The target is large ribosomal subunit protein bL33m from Neoptera.

Target sequence: MFLTNVLLKKAKSKMIMVLMESVVSGHQCMKIRERLADKLEFIRFDPYIQQDSLYKERKKIRSIKSS

Starting nanobody, numbered sequentially along the chain: QVQLVESGGGLVQAGGSLRLSCAASGRTSSIEAMGWFRQAPGKEREIVGAIRWSSGFTYYADSVRGRVTISRDYAQNTVYLQMNSLKPEDTAVYYCAASERPGEIPVGLPEYYDYWGQGTQVTVSS

Predicted complex (target, then binder):
């Protein structure tokens, strides 16, 4: 494996910031994931309803440089 | 260590119902979440649903559109998957999975789950 593969990864925006949204309340939060990974779904505490809710990925916000 | 044993699979006609069980044993006090996955021949393993153990909050994949219910028996450390209105496309091996990782649950991500059962076959005839 040559440095060429490493350089390609360093030049990439392989991480992205995505907007997550509660399916119940519309409360939003942000997560960072690899660009090529599957879209995120999470169970997490929803402060608007004070209990767990499902959060789904709504849109990409921006690309994140890895270094 | 946590051990998971599924049961309740079998042959059922379309429109029928079936209840799967997953009994957990060993160090079960550390379980944070449990999930059900399935894999049909020639297809990728997919999430069916999941439950946060502490709150009882449940998640269901769109493909099972109100036809399944996950419940728990806290005293027996058992989770159930009730499946109704079964279709031939529900034919698969069903796997129980569990995770000890606290916090947010990435429901459809198999690598989140640390322990897996051996699977139980569900066959739905048309």
């Amino acid at each position: 494996m040559f440095l060429t593969n490493v350089l390609l990864k360093k030049a990439k925006s392989k991480m992205i910031m995505v907007l997550m949204e509660s399916v119940v309340s519309g409360h939003q939060c942000m997560k960072i994931r690899e660009r090529l990974a599957d879209k995120l779904e999470f169970i997490r505490f929803d402060p608007y309803i004070q209990q767990d809710s499902l959060y789904k990925e709504r849109k990409k916000i921006r690309s994140i440089k890895s270094s | 260590q946590v051990q998971l044993v599924e049961s309740g699979g079998g042959l059922v006609q379309a429109g029928g119902s079936l209840r799967l069980s997953c009994a957990a044993s060993g160090r079960t006090s550390s379980i944070e979440a449990m999930g059900w996955f399935r894999q049909a021949p020639g297809k990728e393993r997919e999430i069916v649903g999941a439950i946060r153990w502490s709150s009882g909050f449940t998640y269901y994949a769109d493909s099972v559109r109100g036809r399944v219910t996950i419940s728990r028996d806290y005293a027996q450390n058992t989770v159930y998957l009730q499946m109704n209105s079964l279709k031939p496309e529900d034919t698969a091996v069903y796997y129980c999975a569990a995770s000890e990782r606290p916090g947010e649950i990435p429901v459809g991500l198999p690598e989140y789950y640390d322990y897996w059962g051996q699977g139980t076959q569900v066959t739905v005839s048309s």

All structures here are computed, so every effect on binding is a prediction rather than a measurement.

## Mutant 1: I105W and V107E

Making I105W and V107E in CDR3 is expected to reduce affinity sharply. In the parent, here the starting design, Ile105 and Val107 form backbone hydrogen bonds with target Ile43 and Glu41, respectively, and both pack against Ile43. The mutant has no reliable pose. Tryptophan may crowd this strand pairing, and glutamate may repel target Glu41.

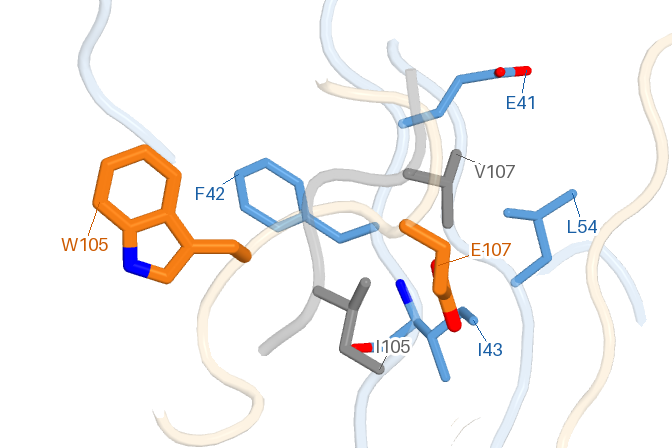
I105W and V107E overlaid on the parent's pose near target Glu41 and Ile43, with old side chains gray, new ones orange and target residues blue. The close-ups each come from a single predicted structure, whose polar contacts are dashed; the text goes by what most predictions agree on, which may be fewer bonds.

## Mutant 2: F57R and I105L

With F57R in CDR2 and I105L in CDR3, predicted affinity decreases steeply. The parent's Phe57 lies against target Ile43, Asp52 and Ser53. Arginine could pair with that aspartate but probably covers the isoleucine poorly. The mutant cannot be placed with confidence, and either edit could be responsible.

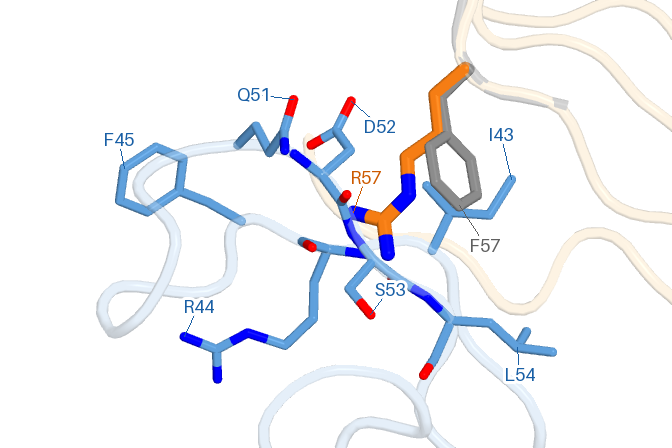
F57R overlaid on the parent's pose beside target Ile43, Asp52 and Ser53.

## Mutant 3: S55A and I105L

Pairing S55A in CDR2 with I105L makes the modelled interaction much weaker. Alanine lacks the hydroxyl through which Ser55 can hydrogen-bond to target Asp52, while leucine shifts the side-chain branch beside target Ile43. No dependable pose emerges, and the two effects cannot be separated.

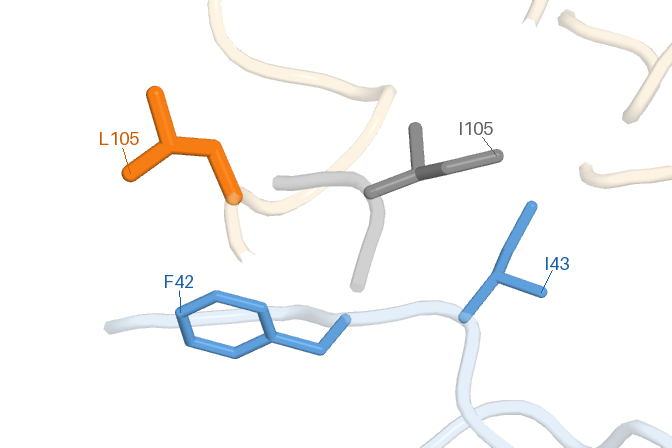
I105L superimposed on the parent's pose near target Phe42 and Ile43.

## Mutant 4: Y59W and P106L

Predicted affinity decreases greatly with Y59W in CDR2 and P106L in CDR3. The parent's Tyr59 hydrogen-bonds to target Glu41 and rests against Leu54, whereas Pro106 only grazes the target. Tryptophan adds bulk and removes the hydroxyl, and leucine may loosen the loop, but the mutant's placement is too uncertain to confirm either explanation.

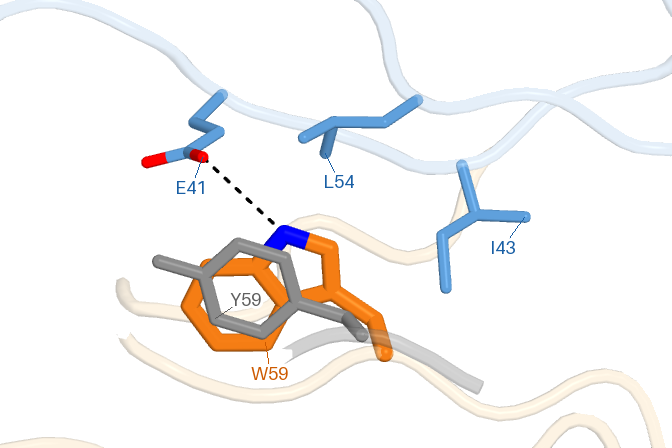
Y59W with target Glu41, Ile43 and Leu54.

## Mutant 5: I105V and P110L

The CDR3 edits I105V and P110L are expected to enhance affinity, and this mutant becomes the parent. Valine, smaller but still beta-branched and suited to a strand, keeps the backbone hydrogen bond and packing with target Ile43. Binder position 110 has no stable target contact before or after, so the contacts do not explain the gain.

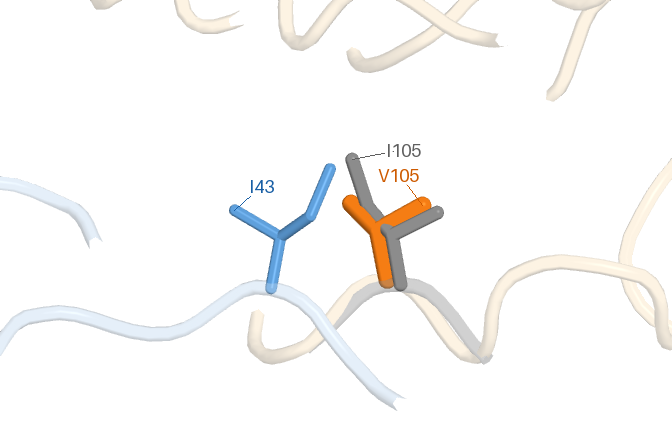
I105V beside target Ile43.

## Mutant 6: E32Q and E104D

With E32Q in CDR1 and E104D in CDR3, the modelled interaction gets stronger, and both edits are carried forward. The parent's Glu104 forms a salt bridge with target Lys31 alone, though it also reached Arg44 in the starting design. Asp104 bridges both and still packs against target Phe42 and Arg44, while binder Tyr59 loses its hydrogen bond to target Glu41. The shorter acid may position its charge better, although Gln32, which makes no lasting contact, could contribute indirectly.

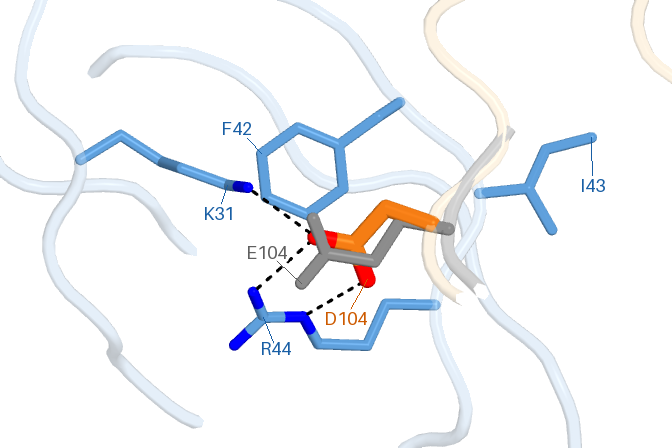
E104D among target Lys31, Phe42 and Arg44.

## Mutant 7: R101K and P102I

R101K and P102I in CDR3 leave predicted affinity essentially unchanged, so the parent stays. Neither position engages the target steadily in either design. Binder Tyr59 regains its hydrogen bond to target Glu41, which suggests that this bond is not decisive.

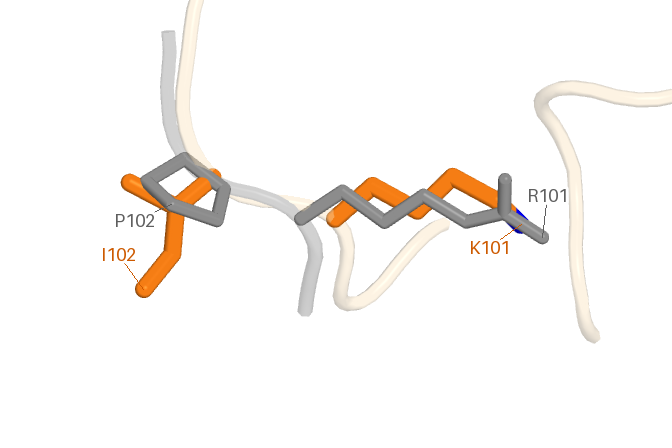
R101K and P102I, with no target residue near enough to draw.

## Mutant 8: P106Y and E111S

Predicted affinity increases with P106Y and E111S in CDR3, making this the new parent. Where Pro106 merely brushed target Glu41 and Phe42, Tyr106 packs against target Leu40 and Phe42 and hydrogen-bonds to Lys31. A ring tipped with a hydroxyl suits this hydrophobic patch next to a lysine. That probably explains the gain, although Ser111, which has no steady contact, is not tested separately.

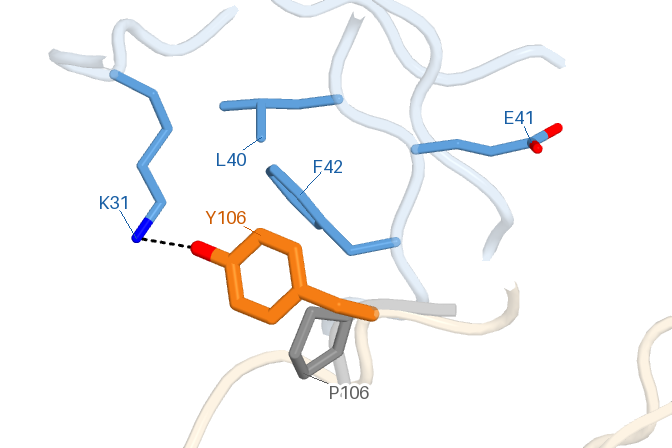
P106Y with target Lys31, Leu40 and Phe42.

## Mutant 9: D104G and V107I

Together, D104G and V107I are expected to reduce affinity severely. Glycine removes the carboxylate that links binder Asp104 to target Lys31 and Arg44, and isoleucine adds bulk where Val107 meets target Glu41 and Ile43. Losing the salt bridges seems the likelier cause, but there is no trustworthy pose to inspect.

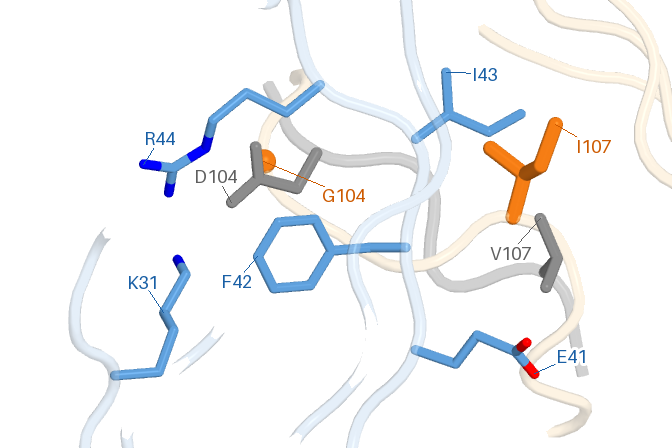
D104G and V107I laid onto the parent's pose near target Lys31, Glu41, Ile43 and Arg44.

## Mutant 10: D104S and Y106D

The modelled interaction gets far weaker with D104S and Y106D. Serine cannot make the salt bridges of Asp104, and aspartate lacks the ring that covers target Leu40 and Phe42. The complex is no longer well defined, so moving the charge along the loop apparently does not compensate.

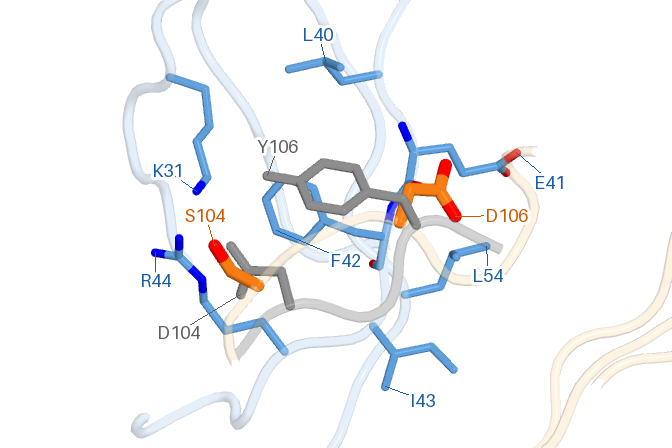
D104S and Y106D overlaid on the parent's pose near target Lys31, Leu40, Phe42 and Arg44.

## Mutant 11: F57Y and V105G

F57Y with V105G brings a large decrease in predicted affinity, and the binding mode becomes uncertain. Tyrosine adds a hydroxyl to a ring lying against target Ile43, Asp52 and Ser53. Glycine could still form the backbone bond to target Ile43, but it gives up valine's packing and may make the strand too flexible.

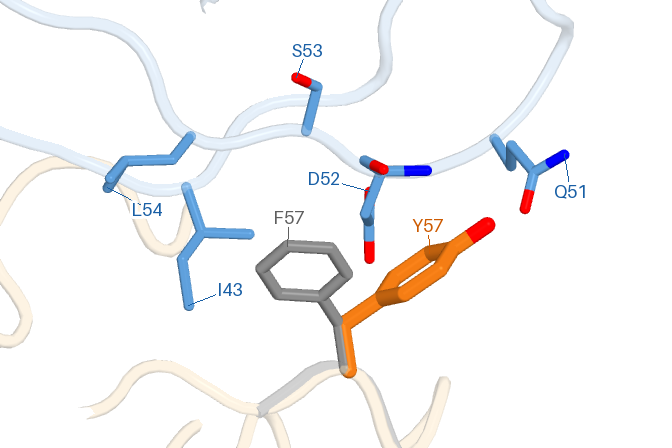
F57Y superimposed on the parent's pose beside target Ile43, Asp52 and Ser53.

## Mutant 12: F57L and Y106A

Combining F57L and Y106A is expected to reduce affinity greatly. Leu57 keeps the target neighbours of Phe57, and binder Ser55 gains packing against target Asp52. Ala106, however, only skims target Glu41 and Phe42, losing the Lys31 hydrogen bond and the Leu40 packing. That points to the missing tyrosine, though leucine may also fit less well.

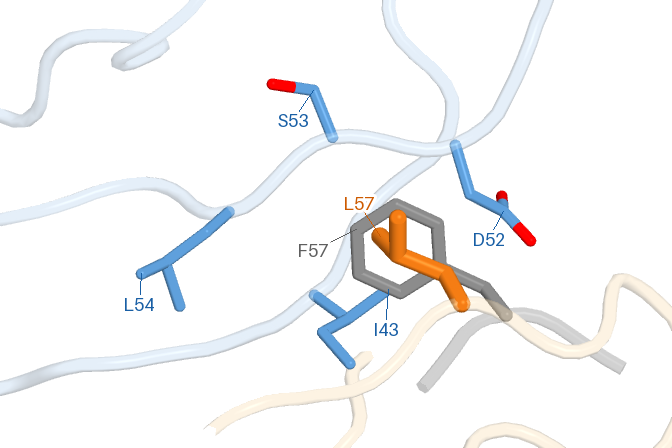
F57L with target Ile43, Asp52 and Ser53.

## Mutant 13: D104G and Y106R

With D104G and Y106R, the modelled interaction gets much weaker. The loop loses its acid and gains a positive charge where the parent faces target Lys31 and Arg44. Repulsion may compound the lost salt bridges, although no convincing pose is available to show it.

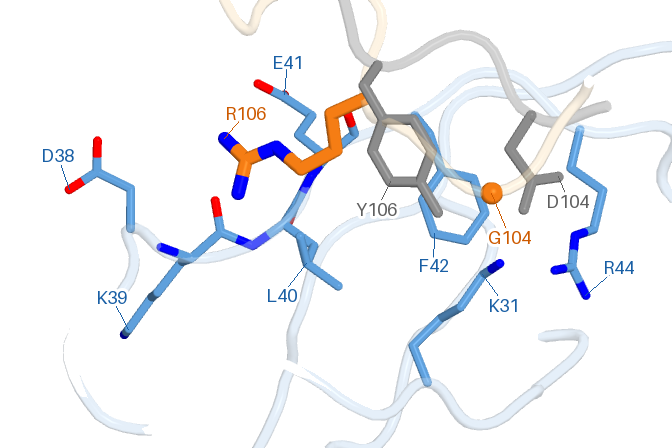
D104G and Y106R laid onto the parent's pose near target Lys31, Leu40, Phe42 and Arg44.

## Mutant 14: Y59K and V105I

Predicted affinity decreases sharply with Y59K and the reversion V105I. Ile105 retains valine's contacts with target Ile43. Lys59 still touches target Leu54, but neither it nor binder Val107 now packs against target Glu41, and no salt bridge forms. The tyrosine ring may support this part of the interface, though the reversion could share the cost.

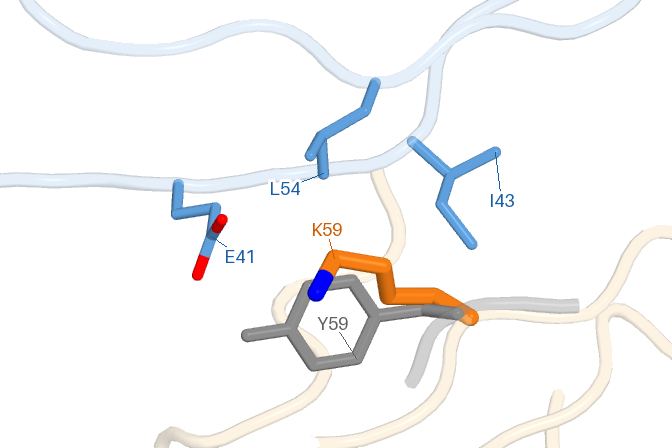
Y59K near target Glu41, Ile43 and Leu54.

## Mutant 15: Y59R and Y106T

Y59R and Y106T weaken the modelled interaction. Arg59 gains a salt bridge with target Glu41 but comes close to the like charge of target Lys56. Thr106 makes only glancing contacts, and binder Val107 loses its packing against target Glu41. These costs apparently outweigh new contacts from binder Arg52 to the target's Ile43 backbone and from binder Phe57 to target Leu54.

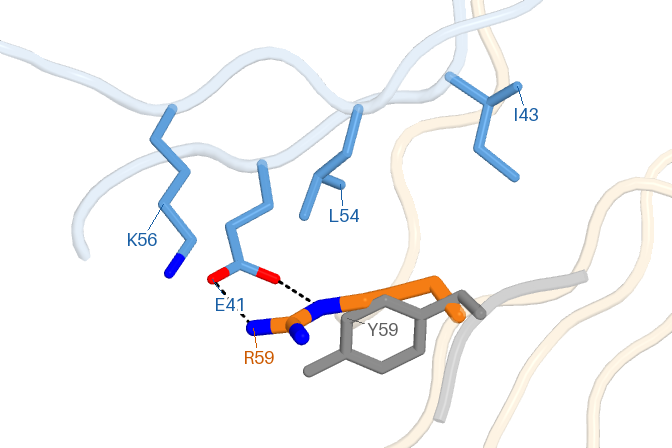
Y59R among target Glu41, Leu54 and Lys56.

## Mutant 16: D104E and Y106K

Introducing D104E and Y106K is expected to reduce affinity. Glu104 keeps the salt bridge to target Lys31 but loses the one to Arg44, and Lys106 scarcely reaches target Glu41 and Phe42. Both edits give up contacts, so both may contribute.

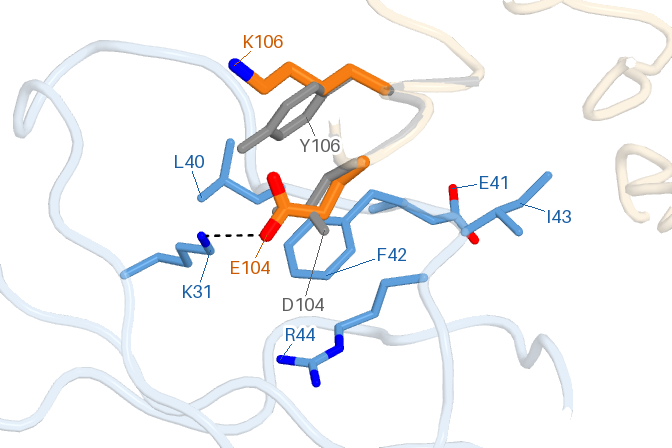
D104E and Y106K with target Lys31, Phe42 and Arg44.

## Mutant 17: E100D and Y106P

Predicted affinity decreases with the CDR3 edits E100D and Y106P. Neither acid at binder position 100 contacts the target steadily. Restoring proline removes the hydrogen bond to target Lys31 and the close packing against Leu40 and Phe42, again suggesting that the tyrosine matters.

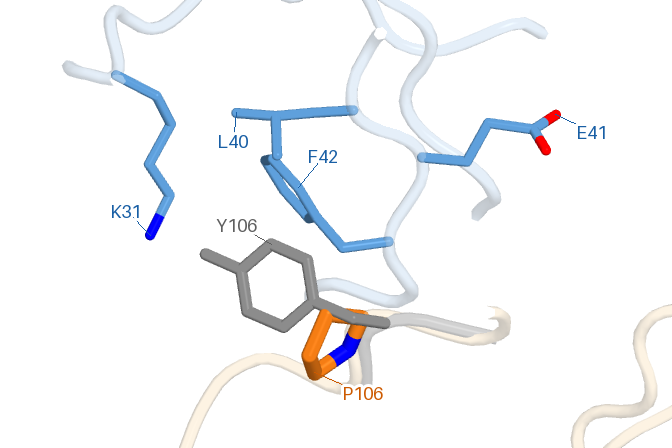
Y106P beside target Lys31, Leu40 and Phe42.

## Mutant 18: S29D and R101E

With S29D in CDR1 and R101E in CDR3, the modelled interaction stays about as strong, and the parent is kept. Neither position has a persistent target contact before or after. Extra negative charge seems to offer little without a partner.

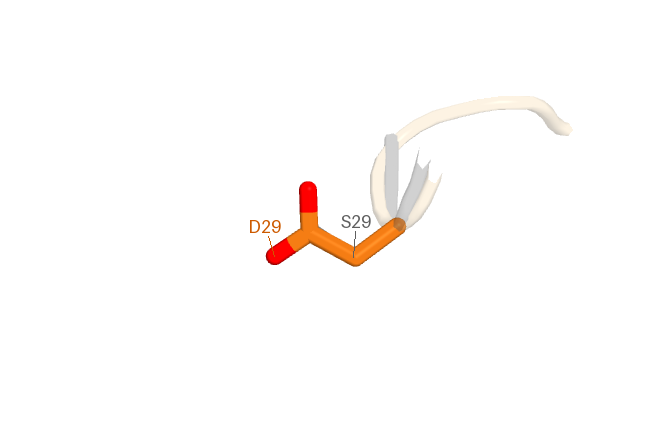
S29D, with no target residue close enough to show.

## What the target wants

The best design is mutant 8, which carries E32Q, E104D, I105V, P106Y, P110L and E111S. It has a confidently modelled interface and far higher predicted affinity than the starting nanobody.

Final sequence: QVQLVESGGGLVQAGGSLRLSCAASGRTSSIQAMGWFRQAPGKEREIVGAIRWSSGFTYYADSVRGRVTISRDYAQNTVYLQMNSLKPEDTAVYYCAASERPGDVYVGLLSYYDYWGQGTQVTVSS

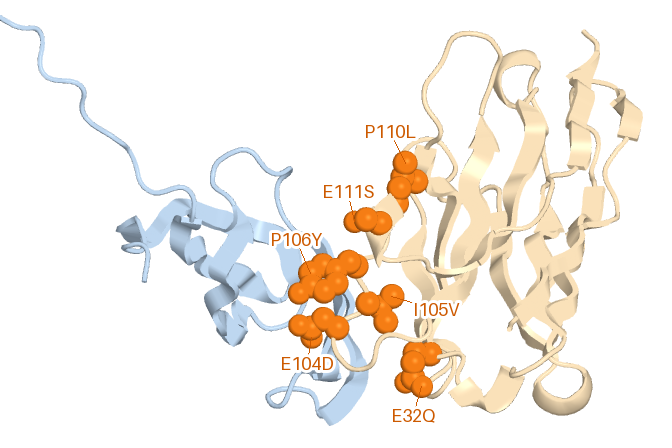
The final complex, with the target pale blue, the binder pale orange and side chains that differ from the start as orange spheres.

The predictions favor a CDR3 that runs along the target strand from Glu41 to Arg44. It works best with a short acid at 104 for target Lys31 and Arg44, a compact beta-branched valine at 105 against target Ile43, and tyrosine at 106 to cover target Leu40 and Phe42 while bonding to Lys31. Binder Val107 adds packing against target Glu41 and Ile43.

In CDR2, they favor keeping Arg52 and Ser55 as polar partners for target Asp52, Phe57 against target Ile43, and Tyr59 against target Glu41 and Leu54. They disfavor removing the acid at binder position 104, placing tryptophan, leucine or glycine at 105, or replacing the rings at 57, 59 and 106, even with an apparently complementary charge. Because every mutant carries two edits, these preferences for individual positions remain inferences.